User: The target is release factor glutamine methyltransferase from Actinomycetota, possibly just one domain of it: MSRERARVRLKSDTGSDAGSDTPRALLPELETTIPRCDAEWILGHVLGVGRSELYGRLGGSLTDAQLARVHELAARREAGEPLQYVLGQWGFRRLELLVDRRALIPRPETEILVERCLELVEGLNAPRVLDVGTGSGAIALAIAAEHPGARVTGIDVSEDALALARENIGHTGVAIELSRHDVAEGLPGSDWDLIVSNPPYVEAHELVALAADVVEWEPDIALVARGQTEALVRGAATGLRPGGALVVETSERGATPLQRLLAELGFEALRVTRDLTGRERVVDGRRPR

The starting design is an 87-residue minibinder: MSEELYLKVKGLLKSVDGYIDKSEIESSKKLKKELKKYAEKNPEHKKFFKMAEKYLDKLEKGESLEAARYLIENSEEFVEELEKVRE

In silico complex, binder last:
Amino acid sequence: MSRERARVRLKSDTGSDAGSDTPRALLPELETTIPRCDAEWILGHVLGVGRSELYGRLGGSLTDAQLARVHELAARREAGEPLQYVLGQWGFRRLELLVDRRALIPRPETEILVERCLELVEGLNAPRVLDVGTGSGAIALAIAAEHPGARVTGIDVSEDALALARENIGHTGVAIELSRHDVAEGLPGSDWDLIVSNPPYVEAHELVALAADVVEWEPDIALVARGQTEALVRGAATGLRPGGALVVETSERGATPLQRLLAELGFEALRVTRDLTGRERVVDGRRPR
Amino acid sequence: MSEELYLKVKGLLKSVDGYIDKSEIESSKKLKKELKKYAEKNPEHKKFFKMAEKYLDKLEKGESLEAARYLIENSEEFVEELEKVRE
């Protein structure tokens, strides 16, 4: 106890260590144990600023409470916890969502799925939208926030995911309906204007190639494919209203097989949308009128 | 342009894949105000300020995908103009 306080006092007393409580001093120190980009996010989070503002105040002292918080969060990240869980919140579209172990962390490429959904329901006055495998509610909440007339329902088989989604309804102030449902049992309701999903598409043999923080911390049910895509497409073929749209995120290798399955089930106007890296990411199609 | 302001702008250009959260959006609103002030005093750097404003306008409106697209298409030119203004 006293020895640690004396060490800190001696460092403070011995000169220009005044920078030891600044981002300029902390970033190299944190970088020895966690990635620099993660240290930047942690500092920004504790200071309540984005990256541009952080870089404008590299010499600004943190309070003792802020320093303690930075080290606490950095220790969790060093132990392997995903950055987003360490922060407890993450941005998706125009929302800041609560995130934790109960559901998949929303991915940047999934924002393109939402963009396509909004294009497809643009001009509809109260589209009924079903988000299958809603997880944290990211897709459903984003659609409801950006199309306020939309009547959005999120379903998931995981009660833990639905609990997180309910917290996100409260956190964002965006209203959606939630229901527990297993896609393998078919889809609830009928005459949906749009059905959207980011189903698990990682094959079991592919888990070994994923980053450890994904595999060890994010739920397997959100990652590993067990026929959810096929069940989804078959359910959508009857659950959509005539002329309604199915929109599905897929892996790059999954886009061609998914297009084929849609065509086999009579879907028309098939389209593939690429993510910002140019990889095939979203497949959509229309139920015939 | 002050070193502090330069570093703020440079910080925006470090991510190209659309990893934009609410803290970044709020900081972008503040930066836009600062840059408008600086632009009024430095009309010779009009091109840089127009590019910065286009990017920051998209962030302020919550158009995160459009902001990412803009940066992917224009980042090299944006950096070139930023370095001209640094002097």

How does it sit?

Reply: All structures and outcomes here come from computational prediction, so real binding may differ.

On the binder's first helix, E4, L7, K8 and L12 lie against target S52, Y55 and G56, while K14 pairs with target E40 and hydrogen-bonds to Y55. Binder Y19, in a loop, rests on target W41 and W90. The second helix follows target V49 through E53, and the fourth meets target E111, I112, E115 and L276. This design is our first reference.

User: Binder L65, on the fourth helix, packs against target I112, E115 and L276. Would swapping the reference for L65Y improve binding?

Reply: No, the prediction is a setback, with no reliable placement on the target. Tyrosine's ring may be too bulky for the space leucine fills.

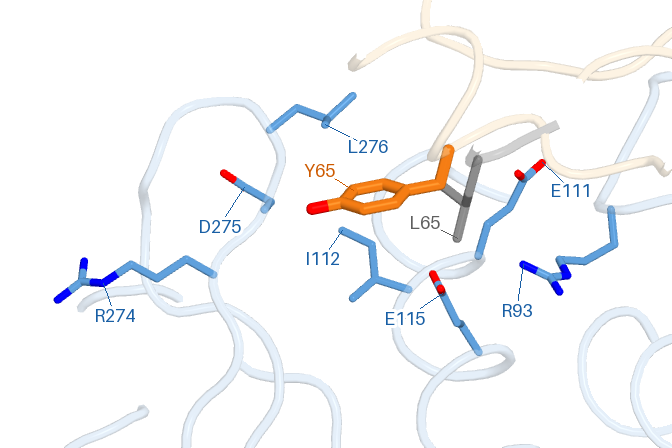
L65Y near target I112, E115 and L276, with the old side chain gray, the new one orange and target residues blue. These views use one predicted model apiece and draw its polar contacts as dashes; the text goes by what most predictions agree on, which may be fewer bonds.

User: How does L65N, at that same contact, stack up against the reference?

Reply: Behind it in predicted binding, and its position is uncertain. A short, polar amide is probably a poor partner for the hydrophobic target residues I112 and L276.

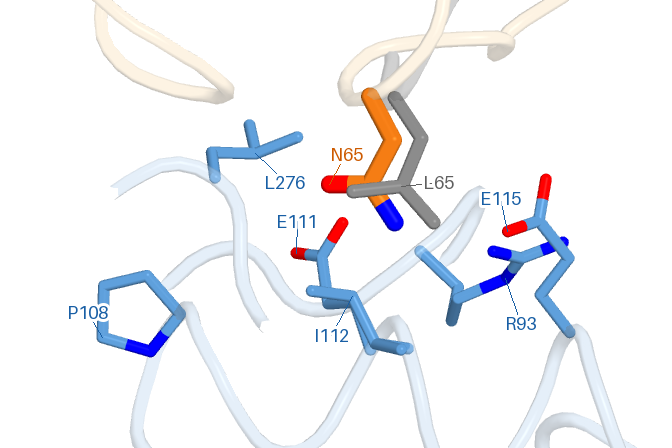
L65N overlaid on the reference pose, near target I112, E115 and L276.

User: Binder D21 is a loop residue with no consistent target contact. Does binding get worse or better with D21E?

Reply: Worse, the model suggests, and no dependable pose emerges. The contacts don't explain this. Glutamate keeps the charge, so its extra length might disturb the loop.

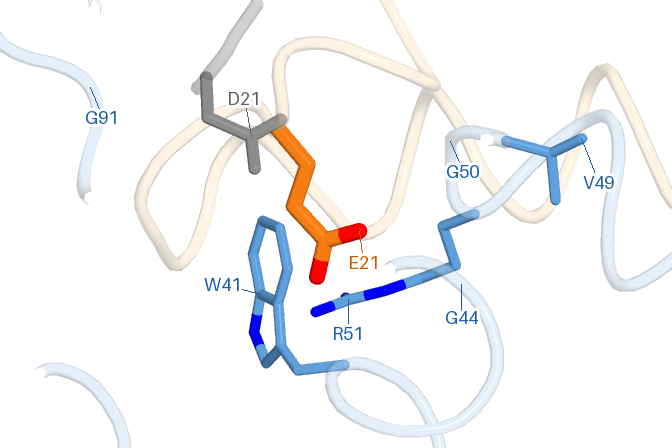
D21E overlaid on the reference pose, near target W41, G50 and R51.

User: Back at the leucine touching target I112, E115 and L276, does L65I favour or disfavour binding?

Reply: It is predicted to disfavour binding, leaving the placement unresolved. Isoleucine is just as large and hydrophobic but branches nearer the backbone, so shape seems to matter here.

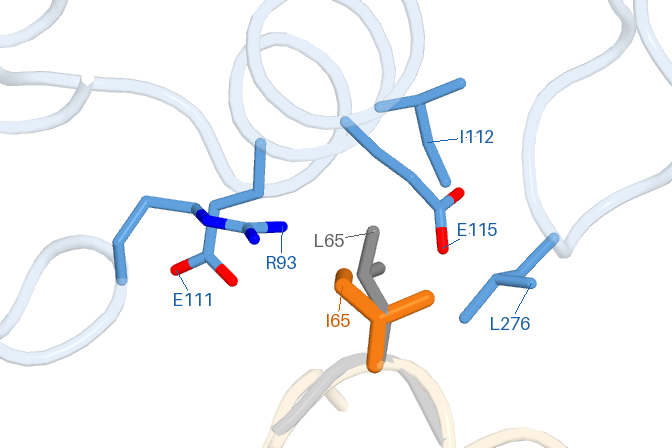
L65I beside target I112, E115 and L276.

User: Binder S23, on the second helix, touches target V49 and shares a backbone hydrogen bond with G50. What does S23Y do?

Reply: It enhances predicted binding and becomes the reference. Y23 packs against target G48 and V49, although binder K14 loses its hydrogen bond to Y55. Glycine leaves the target's backbone exposed, and a flat ring plausibly covers that surface better than serine can.

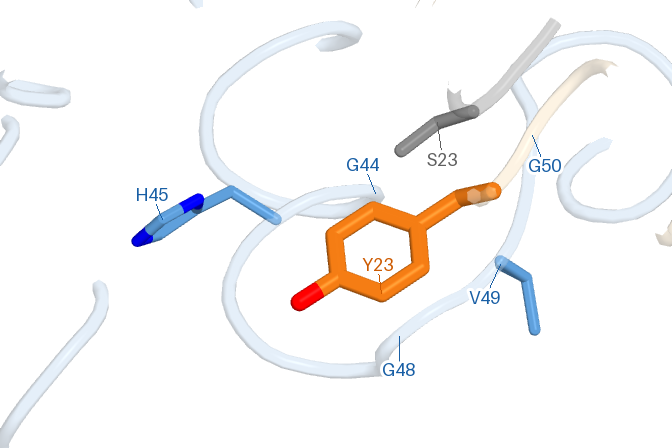
S23Y beside target H45, G48, V49 and G50.

User: Binder G11, on the first helix, just grazes target R51, S52 and Y55. Is G11N an improvement or a regression?

Reply: A large predicted regression, with no convincing pose. The helix may approach the target too closely here to fit a side chain.

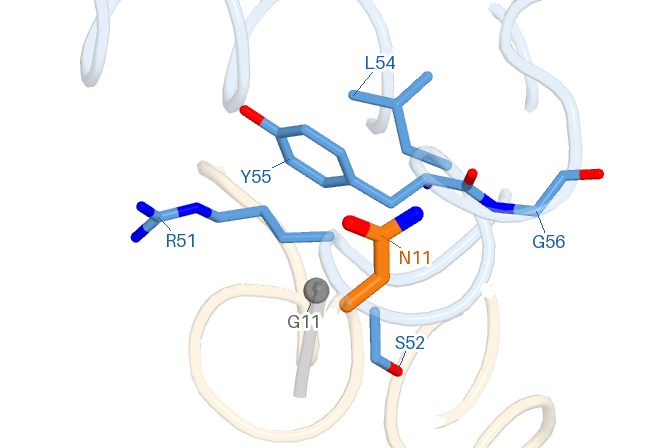
G11N overlaid on the reference pose, near target R51, S52 and Y55.

User: Binder E24, on the second helix, contacts target G50 and hydrogen-bonds to the backbone of R51. Would switching to E24K help?

Reply: No, a major setback is expected, and the model cannot settle on an arrangement. Lysine cannot accept a hydrogen bond from a backbone NH as glutamate can, and it brings positive charge near target R51. Either could contribute.

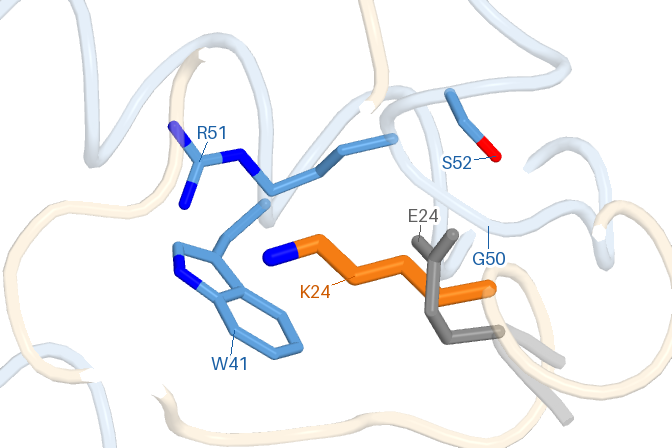
E24K overlaid on the reference pose, near target G50, R51 and S52.

User: How does G11A compare with the reference, whose glycine skims target R51, S52 and Y55?

Reply: It falls far behind in predicted binding and has no trustworthy pose. Alanine adds only a methyl group and normally suits helices, so this result and G11N both suggest a lack of room.

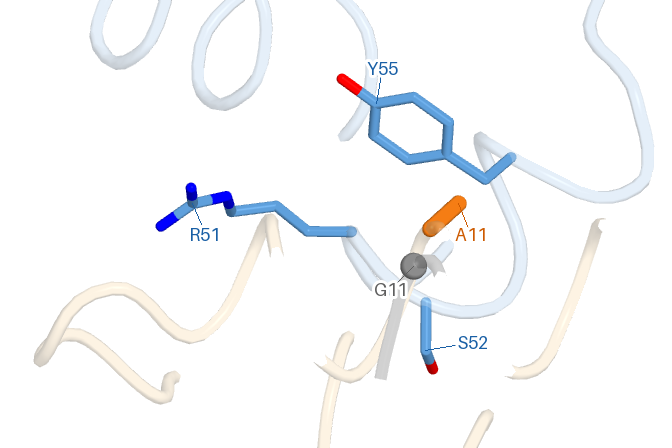
G11A overlaid on the reference pose, near target R51, S52 and Y55.

User: Binder I20, in the loop after the first helix, only brushes target G91. Is binding worse or better with I20L?

Reply: Much worse, by the prediction, with the placement in doubt. So light a contact doesn't account for that. Isoleucine may help shape the loop that presents binder Y19.

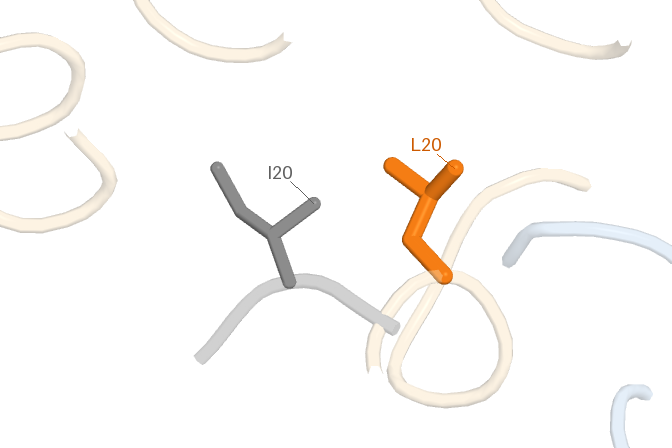
I20L overlaid on the reference pose, with no target residue close enough to draw.

User: Binder G62, in the loop before the fourth helix, makes faint contact with target R93 and R94. Comment on whether G62S favours binding.

Reply: It strongly disfavours modelled binding, and no clear pose results. Glycine can adopt backbone angles that strain other residues, which this turn may require.

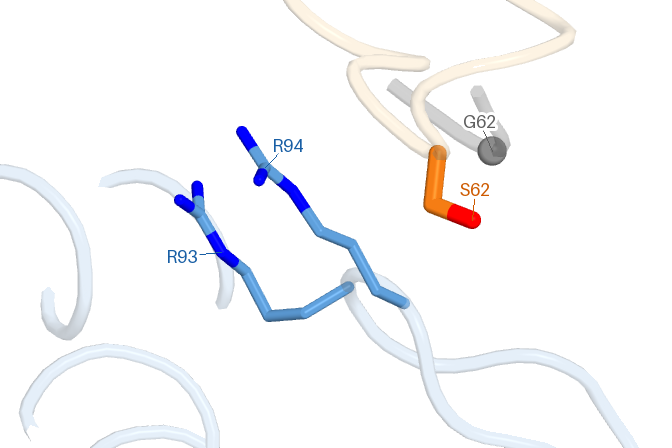
G62S overlaid on the reference pose, near target R93 and R94.

User: Binder R69, on the fourth helix, forms a salt bridge with target E115 and lies against L276. Explain what R69Y does.

Reply: It severely impairs predicted binding, and the binder has no secure placement. Tyrosine cannot replace the salt bridge, and losing that charge may leave target E115 unbalanced beside the binder's acidic E66.

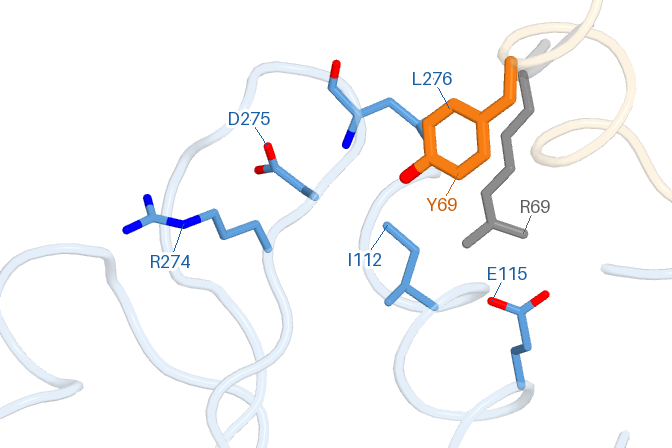
R69Y overlaid on the reference pose, near target E115 and L276.

User: Binder Y23 rests on target G48 and V49. Is Y23F an improvement or a regression?

Reply: A steep regression in the model, without a reliable pose. Only the hydroxyl is removed, so the ring alone appears insufficient. No hydrogen bond to that hydroxyl is evident, however, and the contacts leave the loss unexplained.

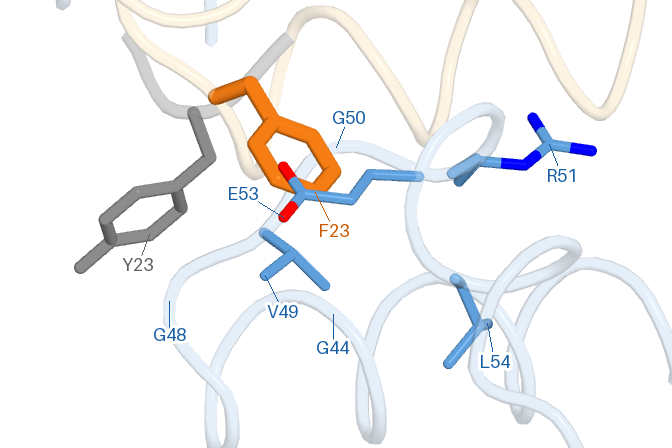
Y23F overlaid on the reference pose, near target G48, V49 and G50.

User: Would replacing the reference with L65M, at the contact with target I112, E115 and L276, improve binding?

Reply: No, it is a predicted setback. M65 does take up a position against target E111, I112 and E115, but loses L276. Together with the tyrosine, asparagine and isoleucine results, this suggests that leucine's particular shape suits the gap between I112 and L276.

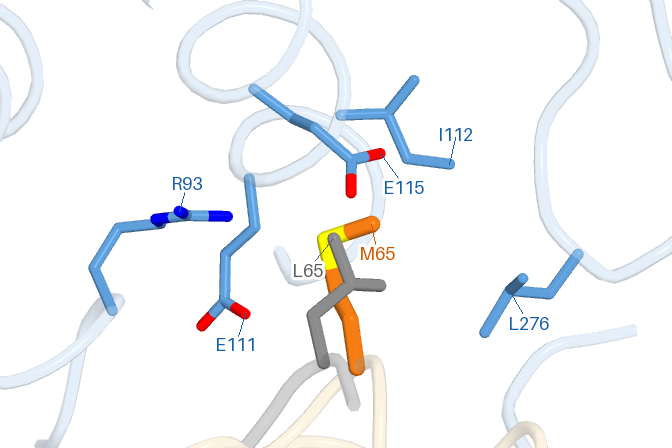
L65M beside target E111, I112, E115 and L276.

User: Binder K10, on the first helix, has no lasting contact with the target. How does K10Y measure up?

Reply: Far ahead in predicted binding, so it becomes the reference, keeping Y23. Y10 packs against target Y55, and replacing a flexible lysine with this aromatic contact probably buries more surface. Elsewhere, binder E66 gains a salt bridge with target R94 and binder E24 stops packing against G50, so a shift in the overall fit may also contribute.

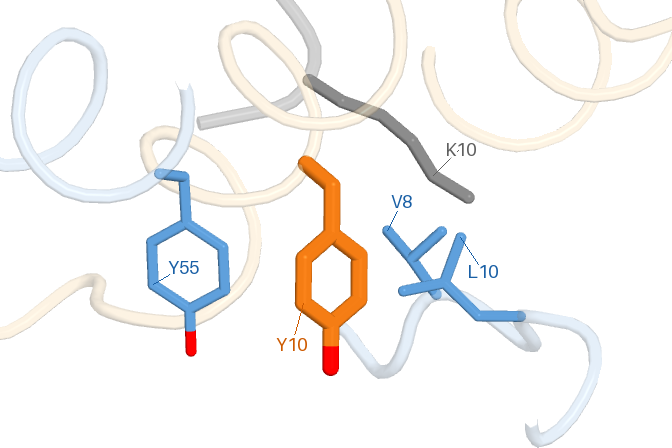
K10Y beside target V8, L10 and Y55.

User: Binder L12, also on the first helix, packs against target S52. Does binding get worse or better with L12M?

Reply: Better, according to the prediction, and the mutation is kept. M12 itself hardly reaches S52, while binder D21 gains contact with target W41. The local contact doesn't explain the gain, though flexible methionine may let the binder settle differently.

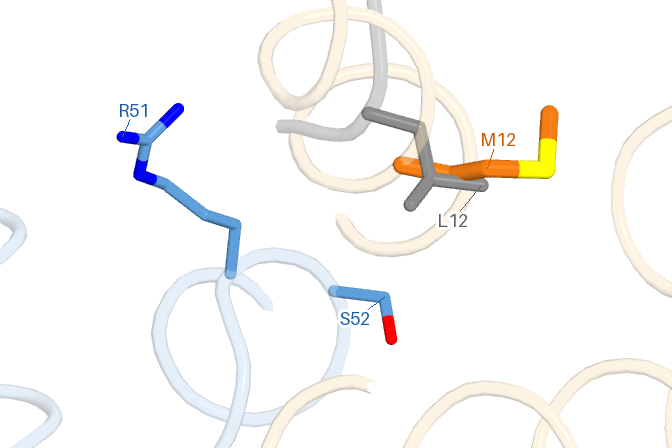
L12M beside target R51 and S52.

User: Which design is best overall?

Reply: K10Y+L12M+S23Y, which is predicted to bind far better than the start and has a confidently modelled interface. Its sequence is: MSEELYLKVYGMLKSVDGYIDKYEIESSKKLKKELKKYAEKNPEHKKFFKMAEKYLDKLEKGESLEAARYLIENSEEFVEELEKVRE

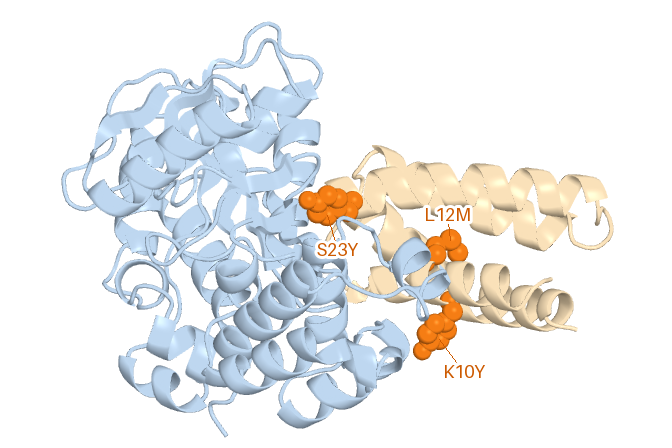
The final complex, with the target pale blue, the binder pale orange and the side chains that differ from the start as orange spheres.

User: What does this target want from a binder?

Reply: The predictions favour tyrosines on its exposed surfaces. In the best design, binder Y10 joins L7 against target Y55, and Y23 covers target H45, G48 and V49. Binder Y19, never varied, lies on target W41, W90 and P108. Methionine is preferred to leucine at binder position 12, perhaps indirectly.

Around target G50 through E53, the model favours polar partners: binder E24 and S27 hydrogen-bond to the backbone, D17 pairs with R51, and K30 pairs with E53. Nearby, binder K14 pairs with target E40. Of these binder residues, only E24 is probed by a mutation.

On the fourth helix, the predictions favour leucine at 65, between target I112 and L276, and arginine at 69, facing target E115, while binder E66 pairs with target R94.

They argue against adding side chains at binder G11 or G62, reversing the charge of E24, or putting tyrosine at 65 or 69. Even conservative mutations such as D21E, I20L, L65I and Y23F lower predicted binding, so neither chemical similarity nor light target contact makes a change safe.